The target was a DUF3168 domain-containing protein from Bacillaceae.

Target sequence: MSALIEIQQALLQACRADGDLMVKVSGVFDHTPIDSSLPYIVIGEATETPLNTFEQQSLEVQSTIRIYSGEQGYSEAYDILQSLTNGLRHIDLPMQHFELVSLDYQSGAAVVEDATEEADNRQVQAIYRMIVQRV

Starting minibinder sequence: SLEEMRKEMEEEMEKILEEALEKGMSERETANVAFRRFREKGFDLENEEIMAIAREVTREGLKELEELRAAQ

The two are predicted to dock like this:
């Protein structure tokens, strides 16, 4: 019924398989790591919405992936964003009960919550919109 | 052992660097080829310790590639 757990695991595996991405980060996690070196990536929260039918054949999922960087500016985080998006652009996310119909980069934005005390840490939020179909 | 795995990955990386220089492969292409070949050789990149070695060997290889190209 829900695709969220399979999508999360598939995204984690796809990122970890991406050599271009993995050489730029210390790791990719499905949780906030306790003691990991910057930069790193967290596969974050997602929303799932059935597409407008009585038969649940398709789901729209928006996944948030967060990039954390320790640089003074955003160059490192934006470079990681580019590698992340490139690696996902033409990917086929292997899942057990779902098939990926489309994956689109929806947005990327710096998260500016408190610039006064955490100016040395940068966060970029990337949102990817997926359509999956039950198989 | 992990040390034996590292040596095997380093040997494969050397072959990949030769190909990268010959074919003019980008750093992106080279890194992706490295991970594909490590998997083809049977290294379990789902294992965190093995993955850490693969990342490190690949990073070192990409630095070497850059240095070799700058010397041209």
């Amino acid at each position: 019924m829900s695709a969220l757990i399979e999508i999360q695991q598939a995204l984690l595996q796809a990122c970890r398989a991406d050599g271009d991405l993995m050489v730029k980060v210390s790791g990719v996690f499905d949780h906030t790591p306790i003691d990991s070196s910057l930069p790193y990536i967290v596969i974050g929260e997602a929303t799932e919405t059935p597409l407008n039918t009585f038969e649940q054949q398709s789901l729209e999922v928006q996944s948030t992936i967060r990039i954390y960087s320790g640089e003074q500016g955003y160059s490192e985080a934006y470079d990681i964003l580019q590698s992340l998006t490139n690696g996902l652009r033409h990917i086929d996310l292997p899942m057990q009960h779902f098939e990926l119909v489309s994956l689109d980069y929806q947005s990327g934005a710096a998260v500016v919550e408190d610039a006064t005390e955490e100016a040395d840490n940068r966060q970029v939020q990337a949102i990817y919109r997926m359509i999956v179909q039950r198989v | 052992s992990l040390e034996e795995m590292r040596k095997e990955m380093e040997e494969e990386m050397e072959k990949i660097l030769e190909e990268a220089l010959e074919k003019g492969m980008s750093e992106r292409e080279t890194a992706n080829v490295a991970f594909r070949r490590f998997r083809e050789k049977g290294f379990d990149l789902e294992n965190e310790e093995i993955m850490a070695i693969a990342r490190e060997v690949t990073r070192e290889g990409l630095k070497e590639l850059e240095e070799l190209r700058a010397a041209q």

All structures and binding outcomes described here were computed predictions, with no affinity measurements behind them.

## Step 1: Arg55Tyr

Arg55Tyr scored below the starting design, which served as the first template and was kept. In the binder's third helix, Arg55 had rested against the target's Met22 and Ser26. The tyrosine variant could not be placed reliably on the target, so its contacts were unknown. A rigid ring may have been less able than a flexible arginine to follow this surface.

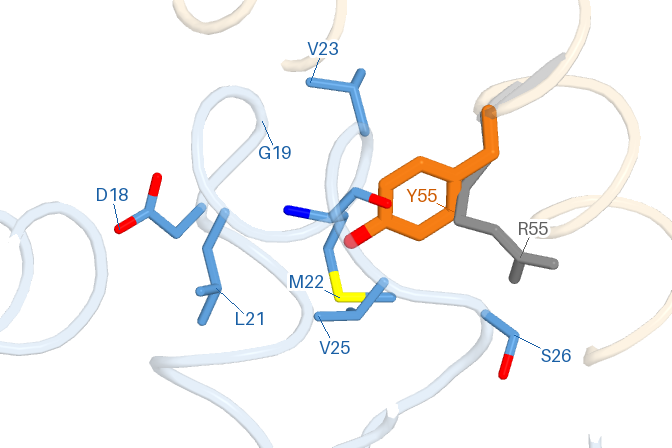
Arg55Tyr laid onto the template's pose, with the old side chain gray, the new one orange and target residues blue, including Met22, Val23 and Ser26. These views use one predicted model apiece and draw its polar contacts as dashes; the text goes by what most predictions agree on, which may be fewer bonds.

## Step 2: Arg59Ile

With Arg59Ile, the modelled interface improved. Arg59, one turn further along helix 3, had touched the target's Val23 and hydrogen-bonded to its backbone. Isoleucine gave up the bond but kept the packing. A compact, branched hydrocarbon probably suited the nonpolar valine well enough to outweigh that loss. This variant became the template.

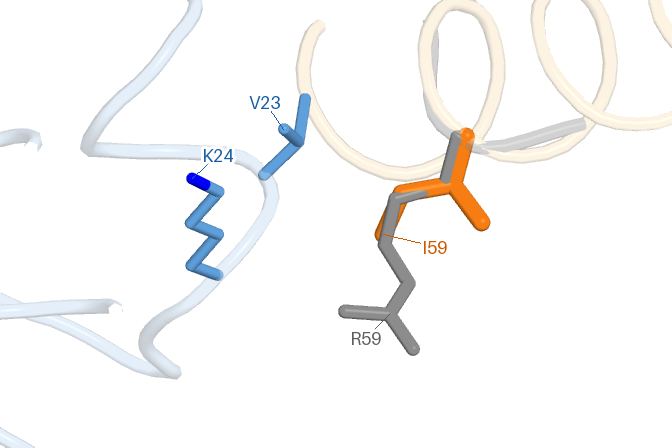
Arg59Ile beside target residues Val23 and Lys24.

## Step 3: Ala31Gly

Ala31Gly was predicted to diminish binding sharply and was dropped. In the template, Ala31 of helix 2 sat against the target's Gly19 and Val23; with glycine, no dependable binding arrangement emerged. Glycine both removes a methyl group and makes a helix more flexible, so either lost packing or a looser helix could have been responsible.

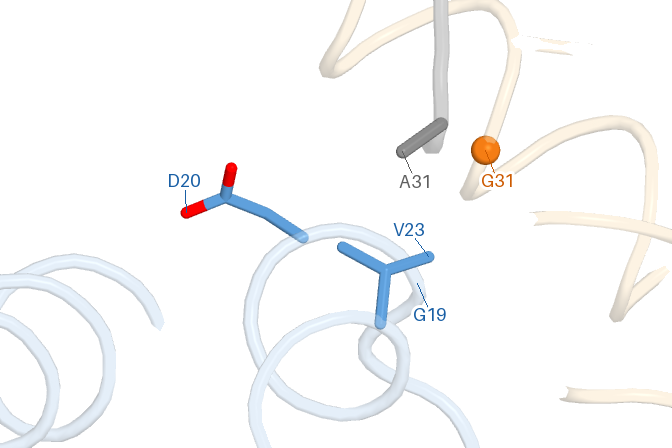
Ala31Gly with the target's Gly19, Asp20 and Val23.

## Step 4: Arg55Ala

The predicted effect of Arg55Ala was strongly negative. In the template carrying Ile59, Arg55 hydrogen-bonded to the backbone of target residues Met22 and Val25, besides lying against Met22 and Ser26. The variant's position on the target was uncertain, plausibly because alanine had neither the reach nor the side-chain donors for these interactions. Arg55 stayed.

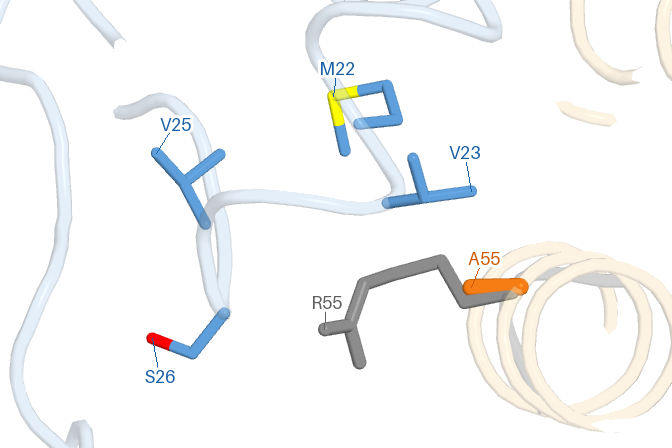
Arg55Ala overlaid on the template's pose, near target residues Met22, Val25 and Ser26.

## Step 5: Arg55Met

Arg55Met scored far below the template and was set aside. Methionine offered much of arginine's length and flexibility, yet it gave no convincing bound structure. Taken with tyrosine and alanine, this suggested that filling the space beside the target's Met22 was insufficient. Arginine's guanidinium group, which can donate hydrogen bonds to several backbone carbonyls, was the likely missing feature.

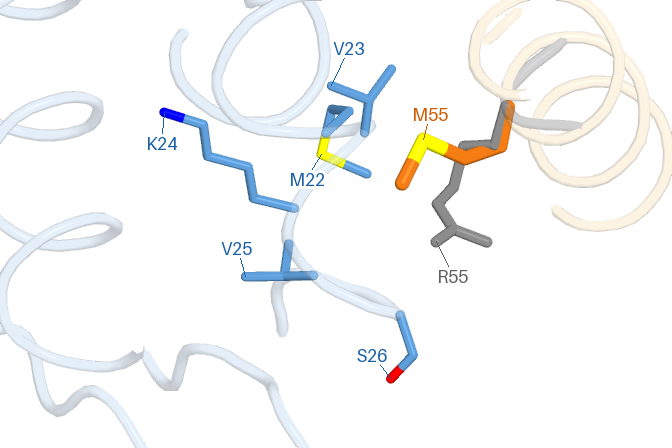
Arg55Met superimposed on the template's pose, with the target's Met22 through Ser26.

## Step 6: Ile59Phe

Ile59Phe was expected to reduce affinity greatly, so the template kept isoleucine. Ile59 had packed against the target's Val23, whereas the phenylalanine variant could not be positioned with confidence. Both side chains are hydrophobic, which pointed to size or shape as the difficulty: a broad, flat ring may not have fitted where isoleucine did.

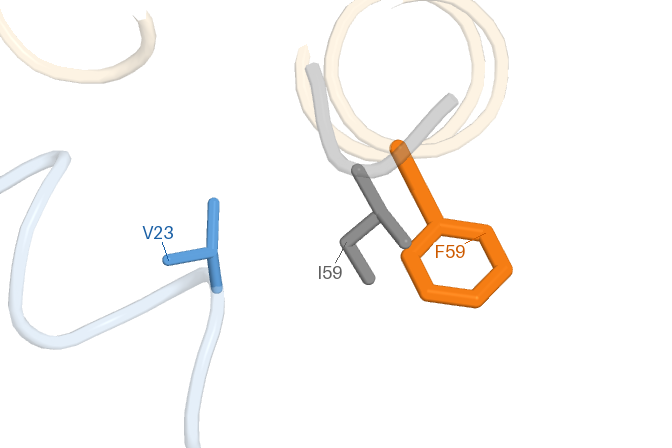
Ile59Phe next to target residue Val23.

## Step 7: Phe35Leu

The modelled interface deteriorated severely with Phe35Leu, and the mutation was discarded. From helix 2, Phe35 had covered the target's Gly19 and Met22. Glycine has no side chain and leaves its backbone open to an aromatic ring. The smaller leucine perhaps covered too little of this patch, although there was no trustworthy model of the complex to confirm it.

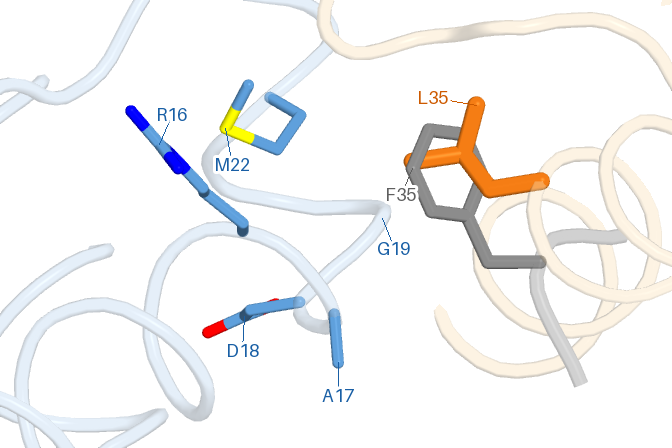
Phe35Leu among target residues including Ala17, Gly19 and Met22.

## Step 8: Asn32Asp

Asn32Asp had a large negative predicted effect and was not carried forward. Asn32, in helix 2, had hydrogen-bonded to the backbone of the target's Gly19 and Asp20, but the variant's binding mode was unresolved. Aspartate has almost the same shape while replacing the amide's donor group with a charged oxygen. Lost hydrogen bonding and repulsion from target Asp20 were both plausible causes.

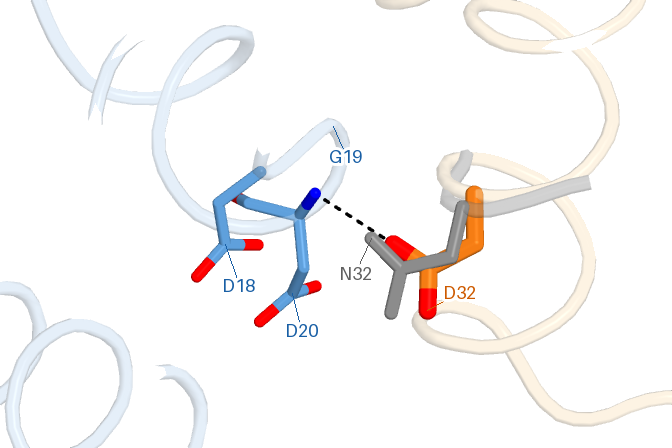
Asn32Asp with the target's Asp18, Gly19 and Asp20.

## Step 9: Ile59Leu

Ile59Leu was predicted to diminish binding substantially, leaving the template unchanged. Where isoleucine had met the target's Val23, leucine yielded no reliable placement of the binder. The two residues are isomers that differ in where the side chain branches. The contact therefore seemed to depend on isoleucine's particular shape, with its branch close to the backbone.

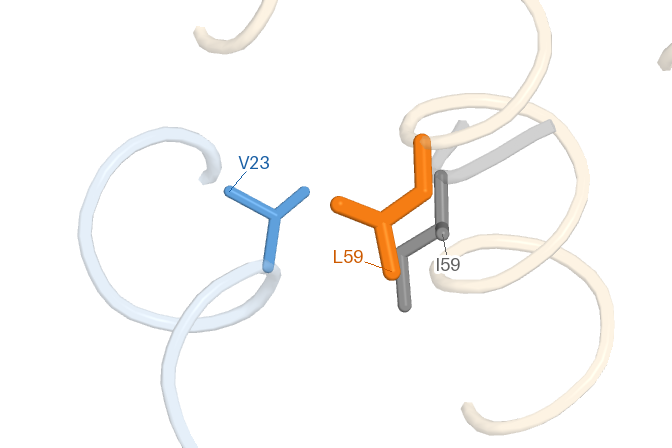
Ile59Leu alongside the target's Val23.

## Step 10: Leu45Tyr

Leu45Tyr was expected to enhance affinity. Leu45, in the loop between helices 2 and 3, had made no consistent contact with the target, while tyrosine reached the target's Ala17. Elsewhere, binder Arg39 lost its contact with Ala17, and binder Arg55 lost its contact with target Ser26. The ring's new packing apparently outweighed those losses. The template now carried Leu45Tyr+Arg59Ile.

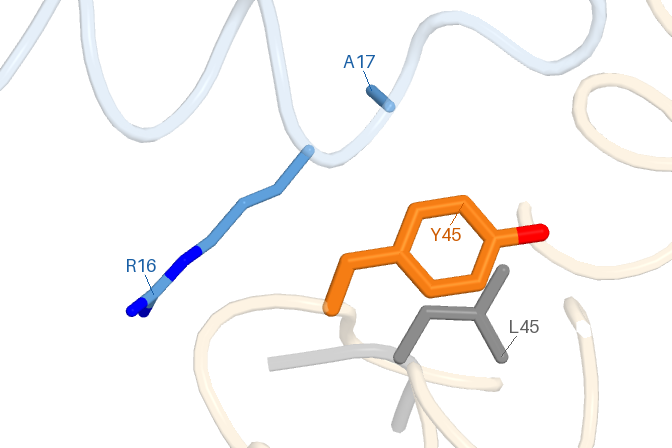
Leu45Tyr near target residues Arg16 and Ala17.

## Step 11: Asn32Gln

Asn32Gln scored far below the new template and was rejected. Glutamine still touched the target's Asp20, but asparagine's hydrogen bonds to the Gly19 and Asp20 backbone were gone. An added contact between binder Tyr45 and target Arg16 did not compensate. The extra methylene probably carried the amide out of position; together with the aspartate result, this implied that both length and chemistry mattered.

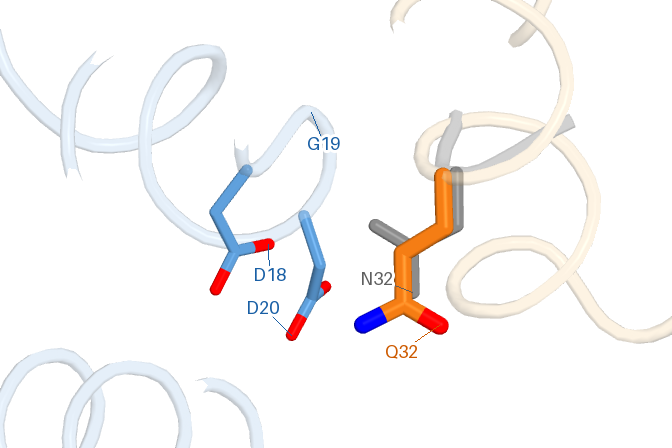
Asn32Gln beside target residues Asp18, Gly19 and Asp20.

## Step 12: Ile59Met

With Ile59Met, the modelled interface deteriorated greatly, and Ile59 was retained. Methionine packed against the target's Val23 as isoleucine had, so the contacts alone did not explain the drop. Like phenylalanine, leucine and the original arginine, however, methionine lacks a branch at the beta carbon, a feature that may have given isoleucine a snugger fit.

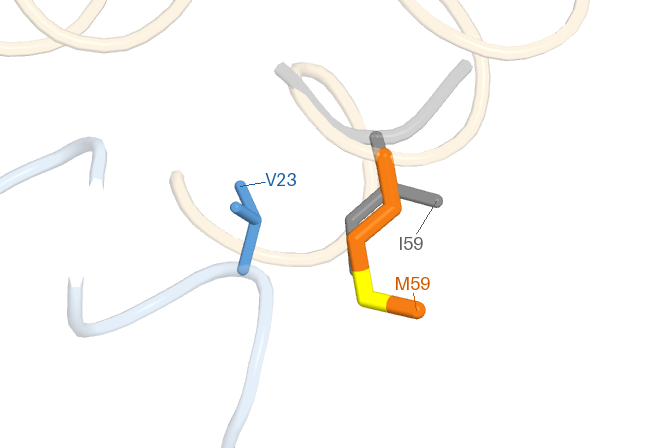
Ile59Met with target residue Val23.

## Step 13: Arg28Tyr

Arg28Tyr was expected to reduce affinity steeply and was not adopted. In the starting design, Arg28 of helix 2 had formed a salt bridge with target Asp20 and touched target Asn86, but in the current template it simply lay against Asp20. Tyrosine left the binder without a well-defined position. Its bulky ring, or the loss of positive charge near an acidic residue, may have been to blame.

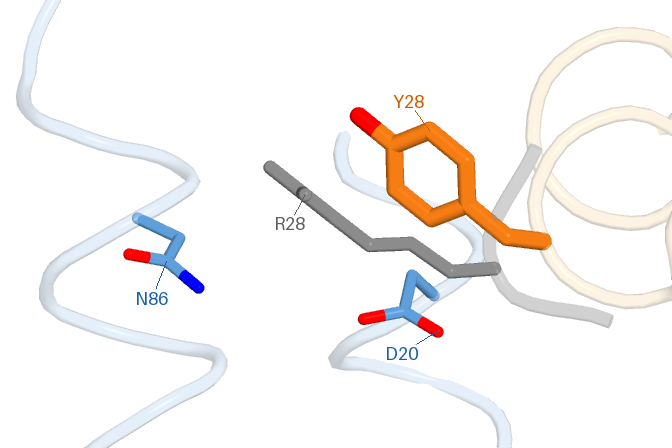
Arg28Tyr with the target's Asp20 and Asn86.

## Step 14: Arg28Ile

The predicted effect of Arg28Ile was negative, so arginine remained. Isoleucine preserved the contact with target Asp20, and no lost contact accounted for the result. Since both neutral replacements scored below arginine, a general attraction to the aspartate's negative charge may have helped even without a defined salt bridge.

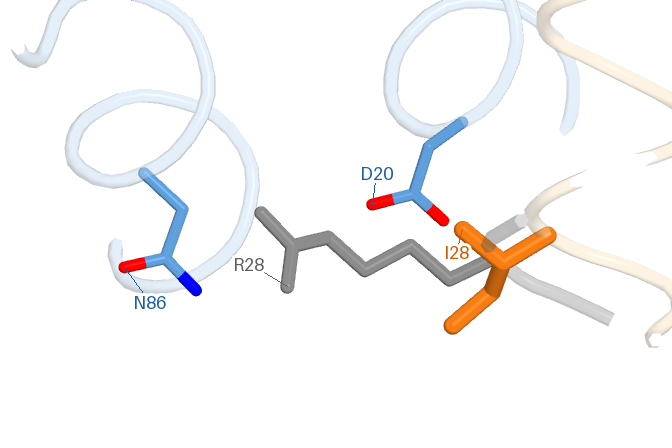
Arg28Ile near target residues Asp20 and Asn86.

## Step 15: Met51Leu

Met51Leu was predicted to boost binding strongly. At this helix 3 position, methionine and leucine both lay against the target's Arg16 and Met22, so the gain involved no change of partners. Leucine has fewer rotatable bonds and favors helices, and it may have presented a firmer surface to Met22 and the hydrocarbon portion of Arg16. The mutation joined the template.

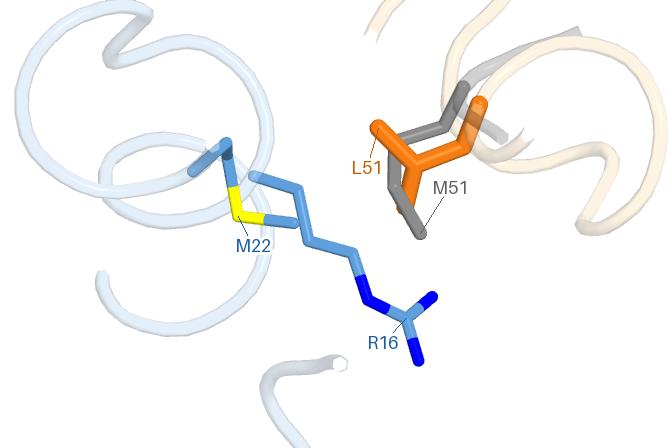
Met51Leu beside the target's Arg16 and Met22.

## Step 16: Glu46Ala

Glu46Ala scored about level with the template, which stayed as it was. Glu46, in the binder's loop, had hydrogen-bonded to target Gln13, whereas alanine only grazed target Arg16. That bond seemed to contribute little, as can happen when water is an equally good partner for both polar groups.

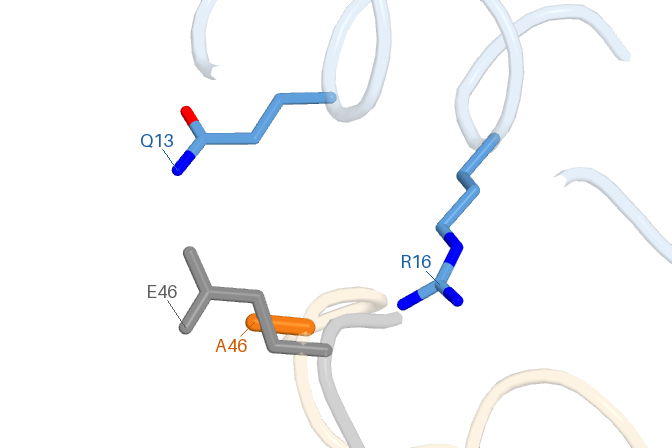
Glu46Ala with target residues Gln13 and Arg16.

## Step 17: Tyr45Glu

Tyr45Glu scored below the template, and tyrosine was kept. The mutation traded packing against the target's Ala17 for a contact with its Arg16. Although glutamate and arginine carry opposite charges, no salt bridge appeared between them. With both leucine and glutamate scoring below tyrosine, this loop position seemed to benefit from a ring able to reach Ala17.

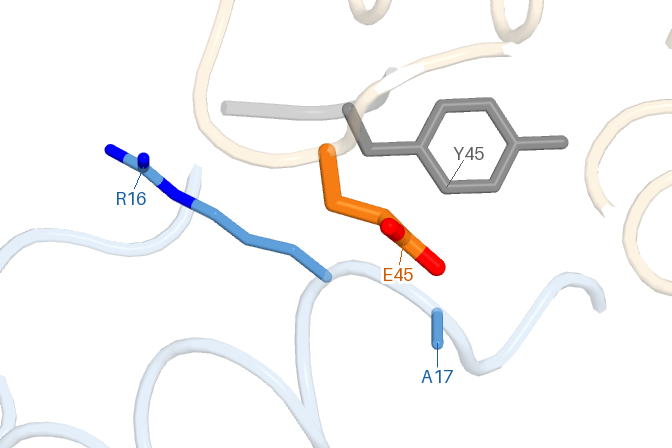
Tyr45Glu next to the target's Arg16 and Ala17.

## The resulting design

The best design overall was Leu45Tyr+Met51Leu+Arg59Ile. It scored far above the starting design, and its interface was predicted with confidence.

Final sequence: SLEEMRKEMEEEMEKILEEALEKGMSERETANVAFRRFREKGFDYENEEILAIAREVTIEGLKELEELRAAQ

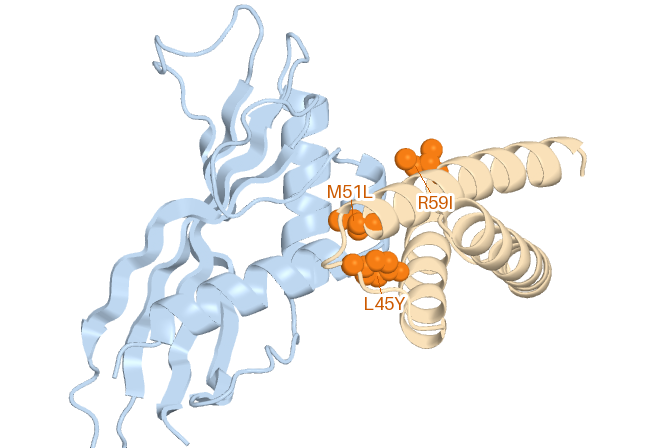
The whole final complex, with the target pale blue, the binder pale orange and the side chains changed by Leu45Tyr+Met51Leu+Arg59Ile as orange spheres.

## What the predictions favored

The predictions favored closely fitted nonpolar side chains over the target's Ala17, Gly19, Met22 and Val23. On the binder, these were the small Ala31 against Gly19, the aromatic Phe35 across Ala17, Gly19 and Met22, Leu51 against Arg16 and Met22, and the beta-branched Ile59 against Val23. The ring of Tyr45 added coverage of Ala17 from the loop.

The preferred polar residues were chiefly those that bonded to the target's backbone: the short amide of Asn32 at Gly19 and Asp20, and the long Arg55 at Met22 and Val25. Arginine was also favored at binder position 28, beside target Asp20, while binder Glu46 appeared dispensable. In the final model, binder Glu48 formed a salt bridge with target Arg16, and binder Thr58 and Leu62 touched target Val23, but these positions were never varied.

The changes to avoid, according to the predictions, were shrinking the side chain at binder position 31 or 35, lengthening or charging Asn32, putting neutral residues in place of Arg28 or Arg55, and giving up the ring at 45 or the beta branch at 59. Chemical similarity was a poor guide on this surface: leucine was predicted to boost binding greatly in place of methionine at 51, and to diminish it greatly in place of isoleucine at 59.